Interviewer: The target is an orphan protein from Pseudoalteromonas, possibly one domain of it: MNQAVLFNDDVSFDAQLQQLTFSAMANGQLIQCVIELTNFKLANKNEALVYFQLYKFDYEELAEQLIEDEEYDDNGLIVITQEF

The starting minibinder is: SPKEEAKKEVIAALVEVASVIVNQKSKEEIIASFENLLEVAKKNGENYQKVYDGAKELLELVEDFKEKDPKKIKEFGKGIVKILRKYVAIAAAQ

Predicted starting complex, target first:
């Protein structure tokens, strides 16, 4: 692997969609990463931030692998559906 | 209730240790966060003895960790946080 993926500290939470969003820089491009939650519901932003802090390394590792594999969706997003 | 307040305090201390690690704070800051977790677990009594004992074991691992390779440091931190998640679950069950 000869690319650097740099994650920004910009996580946000959409309670209606049950999505966490964070961004990365790779190859000079800003990439949006979206975590889609279907099996449990985070009640509010504080719960979402606690969850993200507990699993941040795991989600960054998944995002790096998807970016490396060029697994962008039709809108250019990295979509992560893994839940812990 | 006093039981729910104890649970919240212990969980908050556990999450703070995880936060300090994932945000790549200094070894000294990580050690300080563990020392606070030990104090919080001890003051909240025997229901949190497993959390206290686990935190003490993890703190010893952190104090003994000497690697300088950034990849090994991140892998070590990931392992610590994985164990902390187990103690969050134990605390939540009290």
């Amino acid at each position: 692997m000869n690319q650097a993926v740099l994650f920004n500290d910009d996580v946000s939470f959409d309670a209606q969609l049950q999505q966490l969003t964070f961004s990365a820089m790779a190859n000079g491009q800003l990439i949006q990463c979206v975590i889609e939650l279907t099996n449990f519901k985070l009640a509010n932003k504080n719960e979402a931030l606690v969850y993200f802090q507990l699993y941040k390394f795991d989600y960054e590792e998944l995002a790096e692998q998807l970016i490396e594999d060029e697994e962008y969706d039709d809108n250019g997003l990295i979509v992560i559906t893994q839940e812990f | 209730s006093p039981k729910e307040e104890a649970k919240k305090e212990v969980i908050a201390a556990l999450v703070e240790v995880a936060s300090v690690i994932v945000n790549q704070k200094s070894k000294e800051e990580i050690i300080a966060s563990f020392e606070n977790l030990l104090e919080v677990a001890k003051k909240n009594g025997e229901n949190y003895q497993k959390v206290y004992d686990g935190a003490k074991e993890l703190l010893e691992l952190v104090e003994d960790f000497k690697e300088k390779d950034p990849k090994k440091i991140k892998e070590f931190g990931k392992g610590i946080v994985k164990i902390l998640r187990k103690y969050v679950a134990i605390a939540a069950a009290q």

Designer: Every structure and outcome here is a computed prediction, with nothing measured in a laboratory.

Interviewer: The first design changes the binder with p.Ile21Val and p.Val22Met. Ile21 grazes target Phe57, while Val22 rests against target Lys56 and Phe57. What happens?

Designer: The pair is expected to reduce affinity, so the start remains the incumbent. No reliable binding arrangement emerges to explain why.

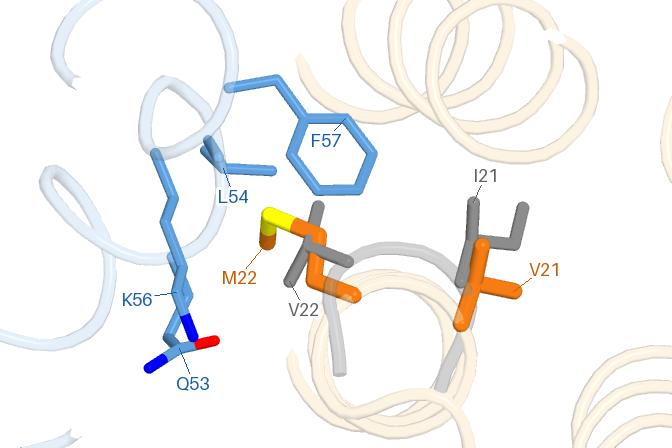
Binder p.Val22Met and p.Ile21Val near target Lys56 and Phe57, with old side chains gray, new ones orange and target residues blue. Only one of the repeated predictions is pictured each time, with dashes for its possible hydrogen bonds; the description keeps to bonds found in a majority of the models.

Interviewer: What about p.Ala18Val, p.Ser19Glu and p.Val22Asn? Ala18 and Ser19 hardly reach target Leu54 and Gln53, respectively, and Val22 meets target Lys56 and Phe57.

Designer: A predicted gain makes this the incumbent. Val18 now packs against target Leu54, and Glu19 against target Gln53. Asn22 hydrogen-bonds to that glutamine's backbone and side chain while touching target Lys56. Target Phe57 gains binder Val81 as a partner and loses binder Lys74. Fuller packing and an amide suited to polar neighbours may both help.

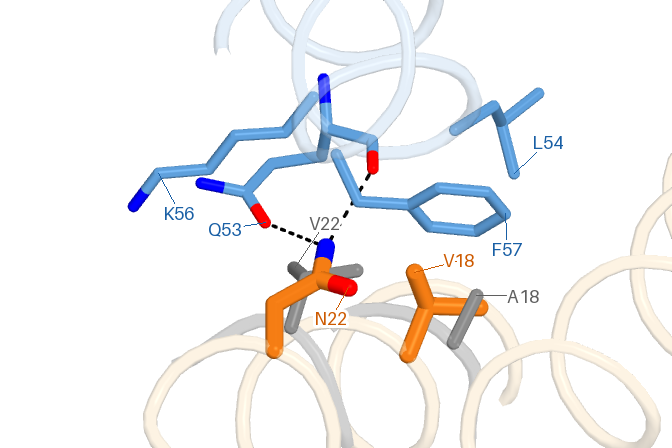
Binder p.Val22Asn and p.Ala18Val with target Gln53, Leu54, Lys56 and Phe57.

Interviewer: Next come p.Glu19Gln and p.Arg85Lys. Glu19 touches target Gln53. Arg85 hydrogen-bonds to the target's Leu54 backbone, lies against its Tyr55 and Phe57, and forms a salt bridge with its Asp58.

Designer: The predicted loss is large, and the binder's placement becomes uncertain. Lysine keeps the charge but lacks arginine's flat, branched tip, which may be needed to reach several partners together. The change at 19 could also contribute.

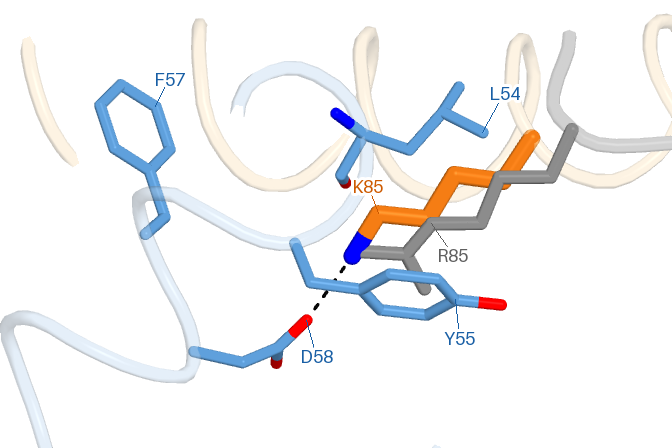
Binder p.Arg85Lys with target Leu54, Tyr55, Phe57 and Asp58.

Interviewer: And p.Glu19Ser with p.Lys86Glu? Glu19 leans on target Gln53, while Lys86 has no lasting target contact.

Designer: This design is expected to reduce affinity. Ser19 scarcely reaches target Gln53, although Asn22 picks up target Phe57. Serine is probably too short, but the charge reversal at 86 may matter too.

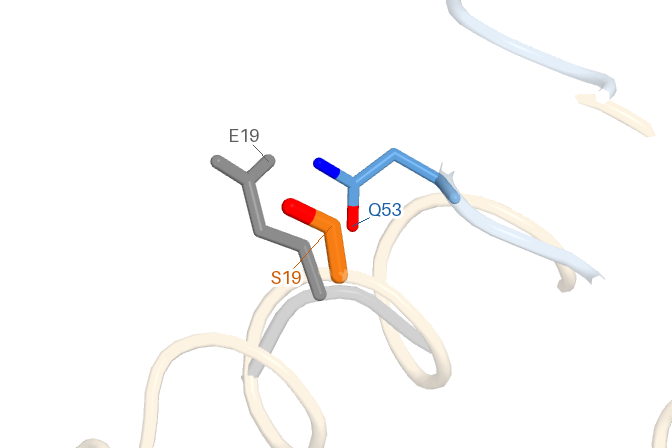
Binder p.Glu19Ser beside target Gln53.

Interviewer: How do p.Val18Met and p.Lys78Val fare? Val18 contacts target Leu54. Lys78 lies against target Phe57 and makes a salt bridge with target Glu61.

Designer: They bring a predicted loss, without a dependable pose. Valine cannot form the salt bridge, and methionine may crowd the space at 18.

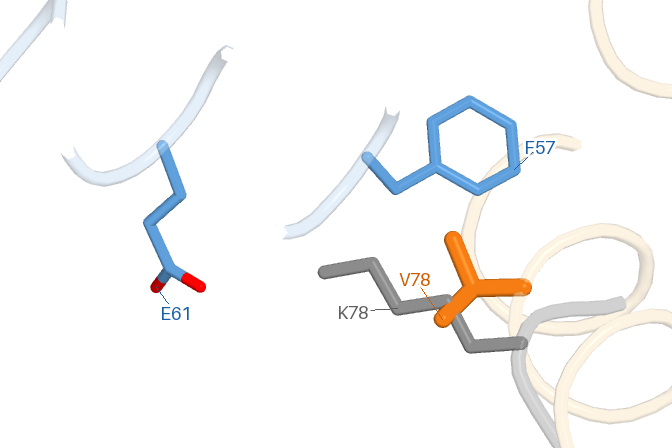
Binder p.Lys78Val with target Phe57 and Glu61.

Interviewer: Consider p.Val18Ile, p.Asn22Gln and p.Val88Trp. Both valines touch target Leu54, and Asn22 bonds to target Gln53 and meets target Lys56.

Designer: Together they are expected to reduce affinity sharply. The complex is too uncertain to read, but all three side chains grow, so crowding is plausible.

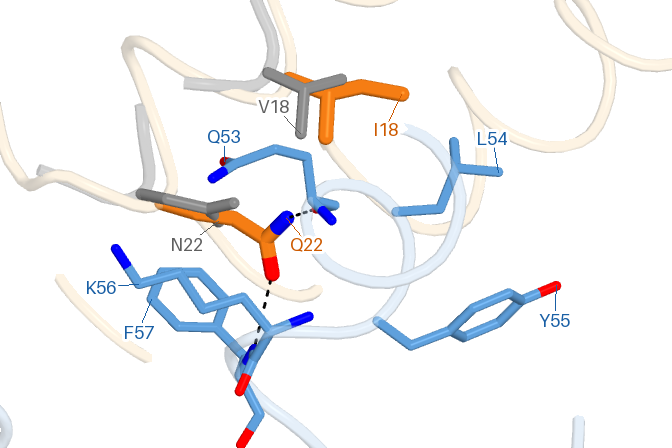
Binder p.Asn22Gln and p.Val18Ile with target Gln53 through Phe57.

Interviewer: What of p.Asn22Thr, p.Lys82Phe and p.Arg85Leu? Asn22 bonds to target Gln53, Lys82 rests on target Phe57, and Arg85 links the target's Leu54 backbone and Asp58.

Designer: A large predicted loss follows, with no clear placement. Leucine's side chain can supply neither arginine's hydrogen bond nor its salt bridge, a likely cost that cannot be separated from the other replacements.

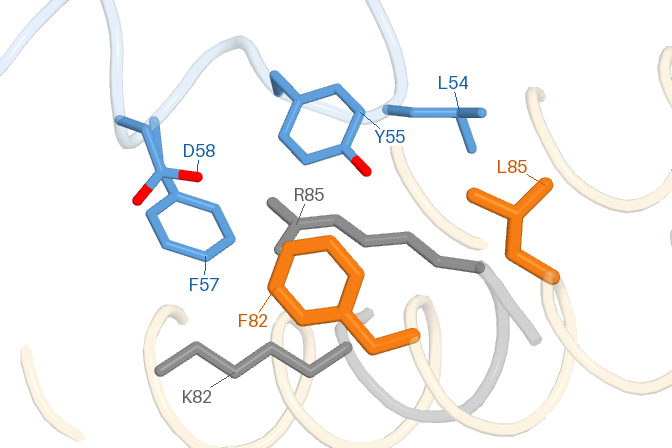
Binder p.Arg85Leu and p.Lys82Phe, overlaid on the earlier pose, with target Leu54, Phe57 and Asp58.

Interviewer: Now take p.Val20Asn, p.Lys56Ala and p.Val81Ile. The binder's Val20 and its own Lys56 make no steady target contact, while Val81 touches target Phe57.

Designer: These are expected to enhance affinity greatly, and all three enter the incumbent. Ile81 still meets target Phe57, and its extra carbon may fit the aromatic ring more snugly. Asn20 and Ala56 gain no lasting contacts, though they could help indirectly.

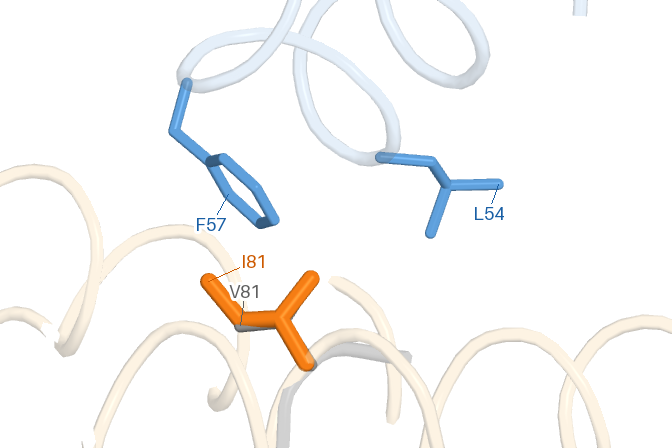
Binder p.Val81Ile with target Leu54 and Phe57.

Interviewer: What follows from p.Glu19Lys, p.Lys78Tyr and p.Ile81Lys? Glu19 meets target Gln53, Lys78 and Ile81 share target Phe57, and Lys78 pairs with target Glu61.

Designer: The result is a heavy predicted loss with an unresolved pose. Possible causes include giving up the salt bridge, putting a charge into a hydrophobic contact at 81, and reversing the charge at 19.

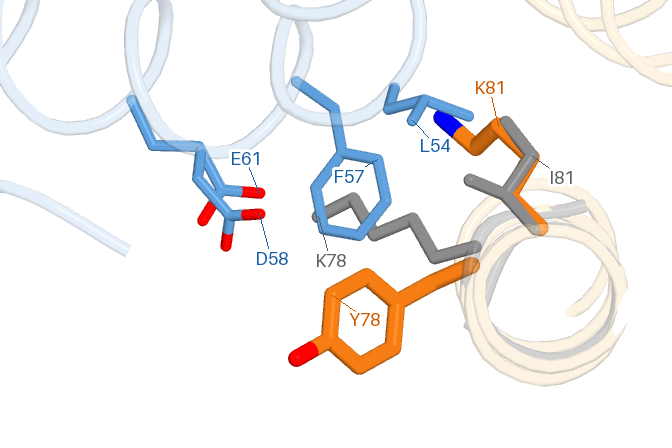
Binder p.Lys78Tyr and p.Ile81Lys, overlaid on the earlier pose, with target Phe57, Asp58 and Glu61.

Interviewer: And p.Lys78Glu with p.Arg85Phe? The old residues pair with target Glu61 and Asp58, respectively, and both touch target Phe57.

Designer: That combination is expected to reduce affinity substantially. No trustworthy arrangement appears. Both positive partners for the target's acids are gone, and Glu78 may repel target Glu61.

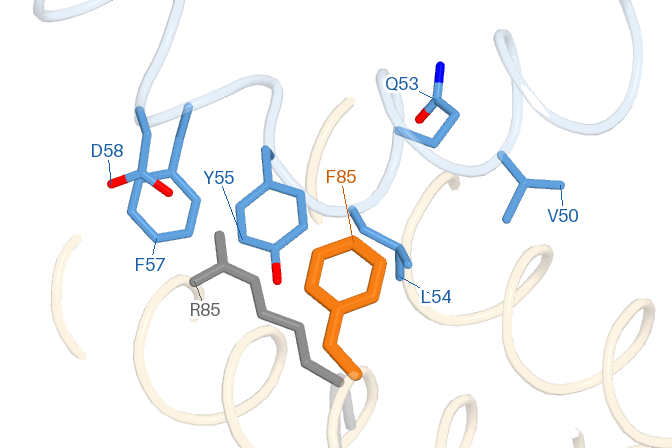
Binder p.Arg85Phe, overlaid on the earlier pose, with target Leu54, Tyr55, Phe57 and Asp58.

Interviewer: How about p.Asn23Arg, p.Ile81Leu and p.Arg85Asn? Asn23 brushes target Lys56, Ile81 contacts target Phe57, and Arg85 engages target Leu54, Tyr55, Phe57 and Asp58.

Designer: There is a large predicted loss, and the binder finds no convincing position. Asparagine is neutral and probably too short to stand in for Arg85. Leucine's different branching could also disturb packing at 81.

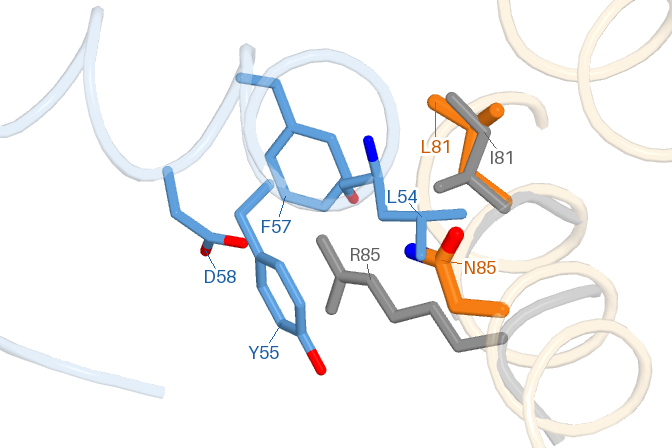
Binder p.Arg85Asn and p.Ile81Leu, overlaid on the earlier pose, with target Leu54, Phe57 and Asp58.

Interviewer: Next are p.Lys8Gln and p.Ala55Gly, in the binder's first and third helices. Neither old residue consistently touches the target.

Designer: They are expected to enhance affinity, and both join the incumbent. Neither new residue makes a steady target contact, so the interface does not explain the result.

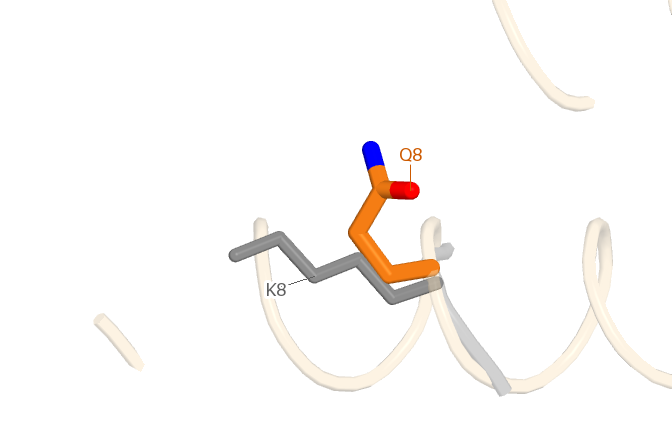
Binder p.Lys8Gln, with no target residue near enough to draw.

Interviewer: What do p.Glu19Thr, p.Asn22Gln and p.Ala89Pro do? Glu19 and Asn22 engage target Gln53, Asn22 also meets target Lys56, and Ala89 has no regular target partner.

Designer: They give a large predicted loss. Gln22 bonds to the backbone of target Gln53, Lys56 and Phe57 and lies against that phenylalanine, but lacks the bond to Gln53's side chain. Thr19 only grazes target Gln53. Binder Val15 loses target Val50, and binder Lys82 loses target Phe57. Pro89 makes no steady contact but may distort the fourth helix, so new hydrogen bonds need not offset costs elsewhere.

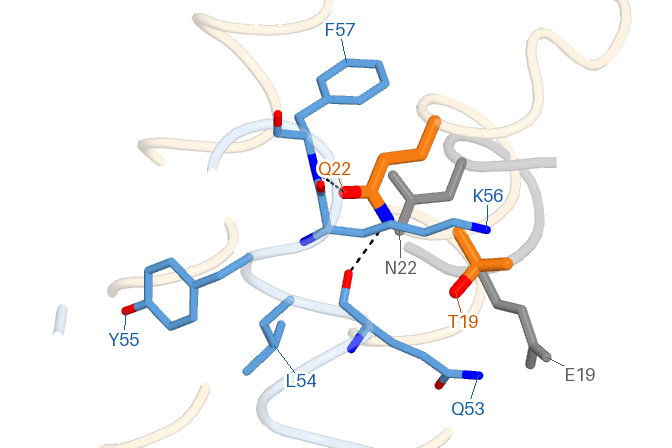
Binder p.Asn22Gln and p.Glu19Thr with target Gln53 through Phe57.

Interviewer: Then p.Val18Ala, p.Glu19Ser and p.Ile73Val? Val18 now touches target Gln53 and Leu54, Glu19 touches target Gln53, and Ile73 lacks a stable target contact.

Designer: This set is expected to reduce affinity markedly, leaving the pose in doubt. Positions 18 and 19 return to the small residues that hardly reach the target in the starting design, probably sacrificing packing.

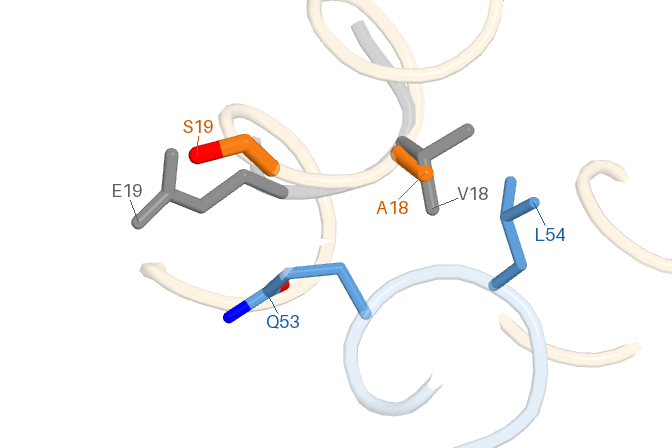
Binder p.Val18Ala and p.Glu19Ser with target Gln53 and Leu54.

Interviewer: What about p.Glu19Val and p.Lys78Glu? Glu19 rests on target Gln53, and Lys78 engages target Phe57 and Glu61.

Designer: The predicted loss is steep, with no reliable complex. Charge repulsion between Glu78 and target Glu61 is again plausible, and valine may lack the reach needed at 19.

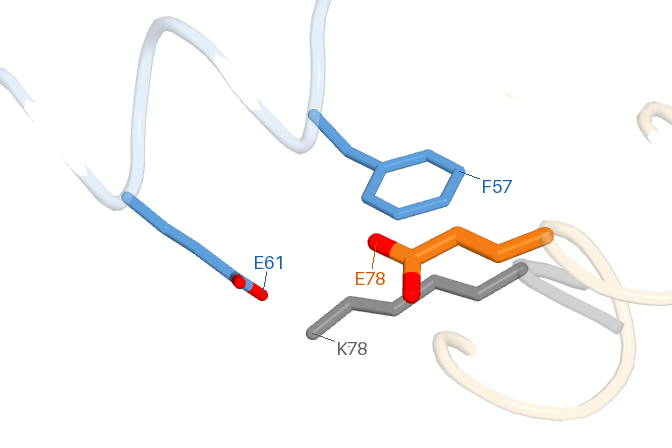
Binder p.Lys78Glu, overlaid on the earlier pose, with target Phe57 and Glu61.

Interviewer: And p.Asn22Leu with p.Ile81Thr? Asn22 bonds to target Gln53 and touches target Lys56, while Ile81 sits against target Phe57.

Designer: These are expected to reduce affinity strongly, and the placement is unclear. Leucine cannot make the amide's hydrogen bonds, and the smaller, more polar threonine probably covers the ring less well.

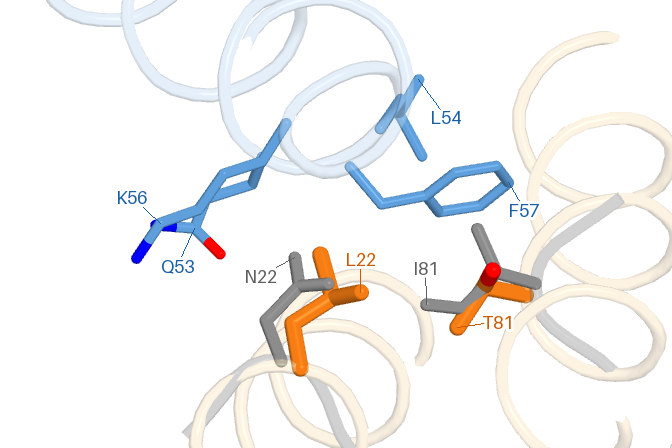
Binder p.Asn22Leu and p.Ile81Thr with target Gln53, Lys56 and Phe57.

Interviewer: Which design comes out best overall?

Designer: The incumbent carrying p.Lys8Gln, p.Ala18Val, p.Ser19Glu, p.Val20Asn, p.Val22Asn, p.Ala55Gly, p.Lys56Ala and p.Val81Ile. It has a confidently modelled interface and a large predicted gain over the start.

Its sequence is: SPKEEAKQEVIAALVEVVENINNQKSKEEIIASFENLLEVAKKNGENYQKVYDGGAELLELVEDFKEKDPKKIKEFGKGIIKILRKYVAIAAAQ

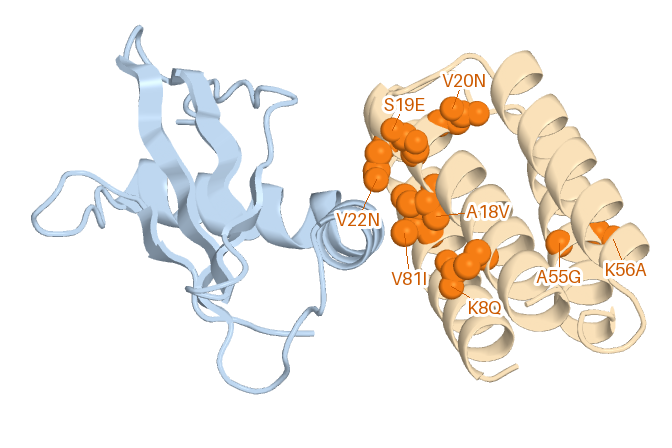
The whole final complex, with the target pale blue, the binder pale orange and side chains that differ from the start as orange spheres.

Interviewer: What does this target want from a binder?

Designer: On the binder's first helix, the predictions favor compact hydrophobic residues, Val15 against target Val50 and Val18 against target Leu54. They also favor Glu19's reach and Asn22's short amide for engaging target Gln53.

On the fourth helix, they favor hydrophobic Ile81 and the long side chain of Lys82 against target Phe57, with Val88 against target Leu54. Positive Lys78 and Arg85 match target Glu61 and Asp58, and the arginine also bonds to the target's backbone.

Because replacements come in groups, each preference is an inference. Still, the predictions argue against replacing Arg85, even with lysine, removing the positive charge at 78, shrinking 18 or 19, exchanging Asn22, or making 81 polar.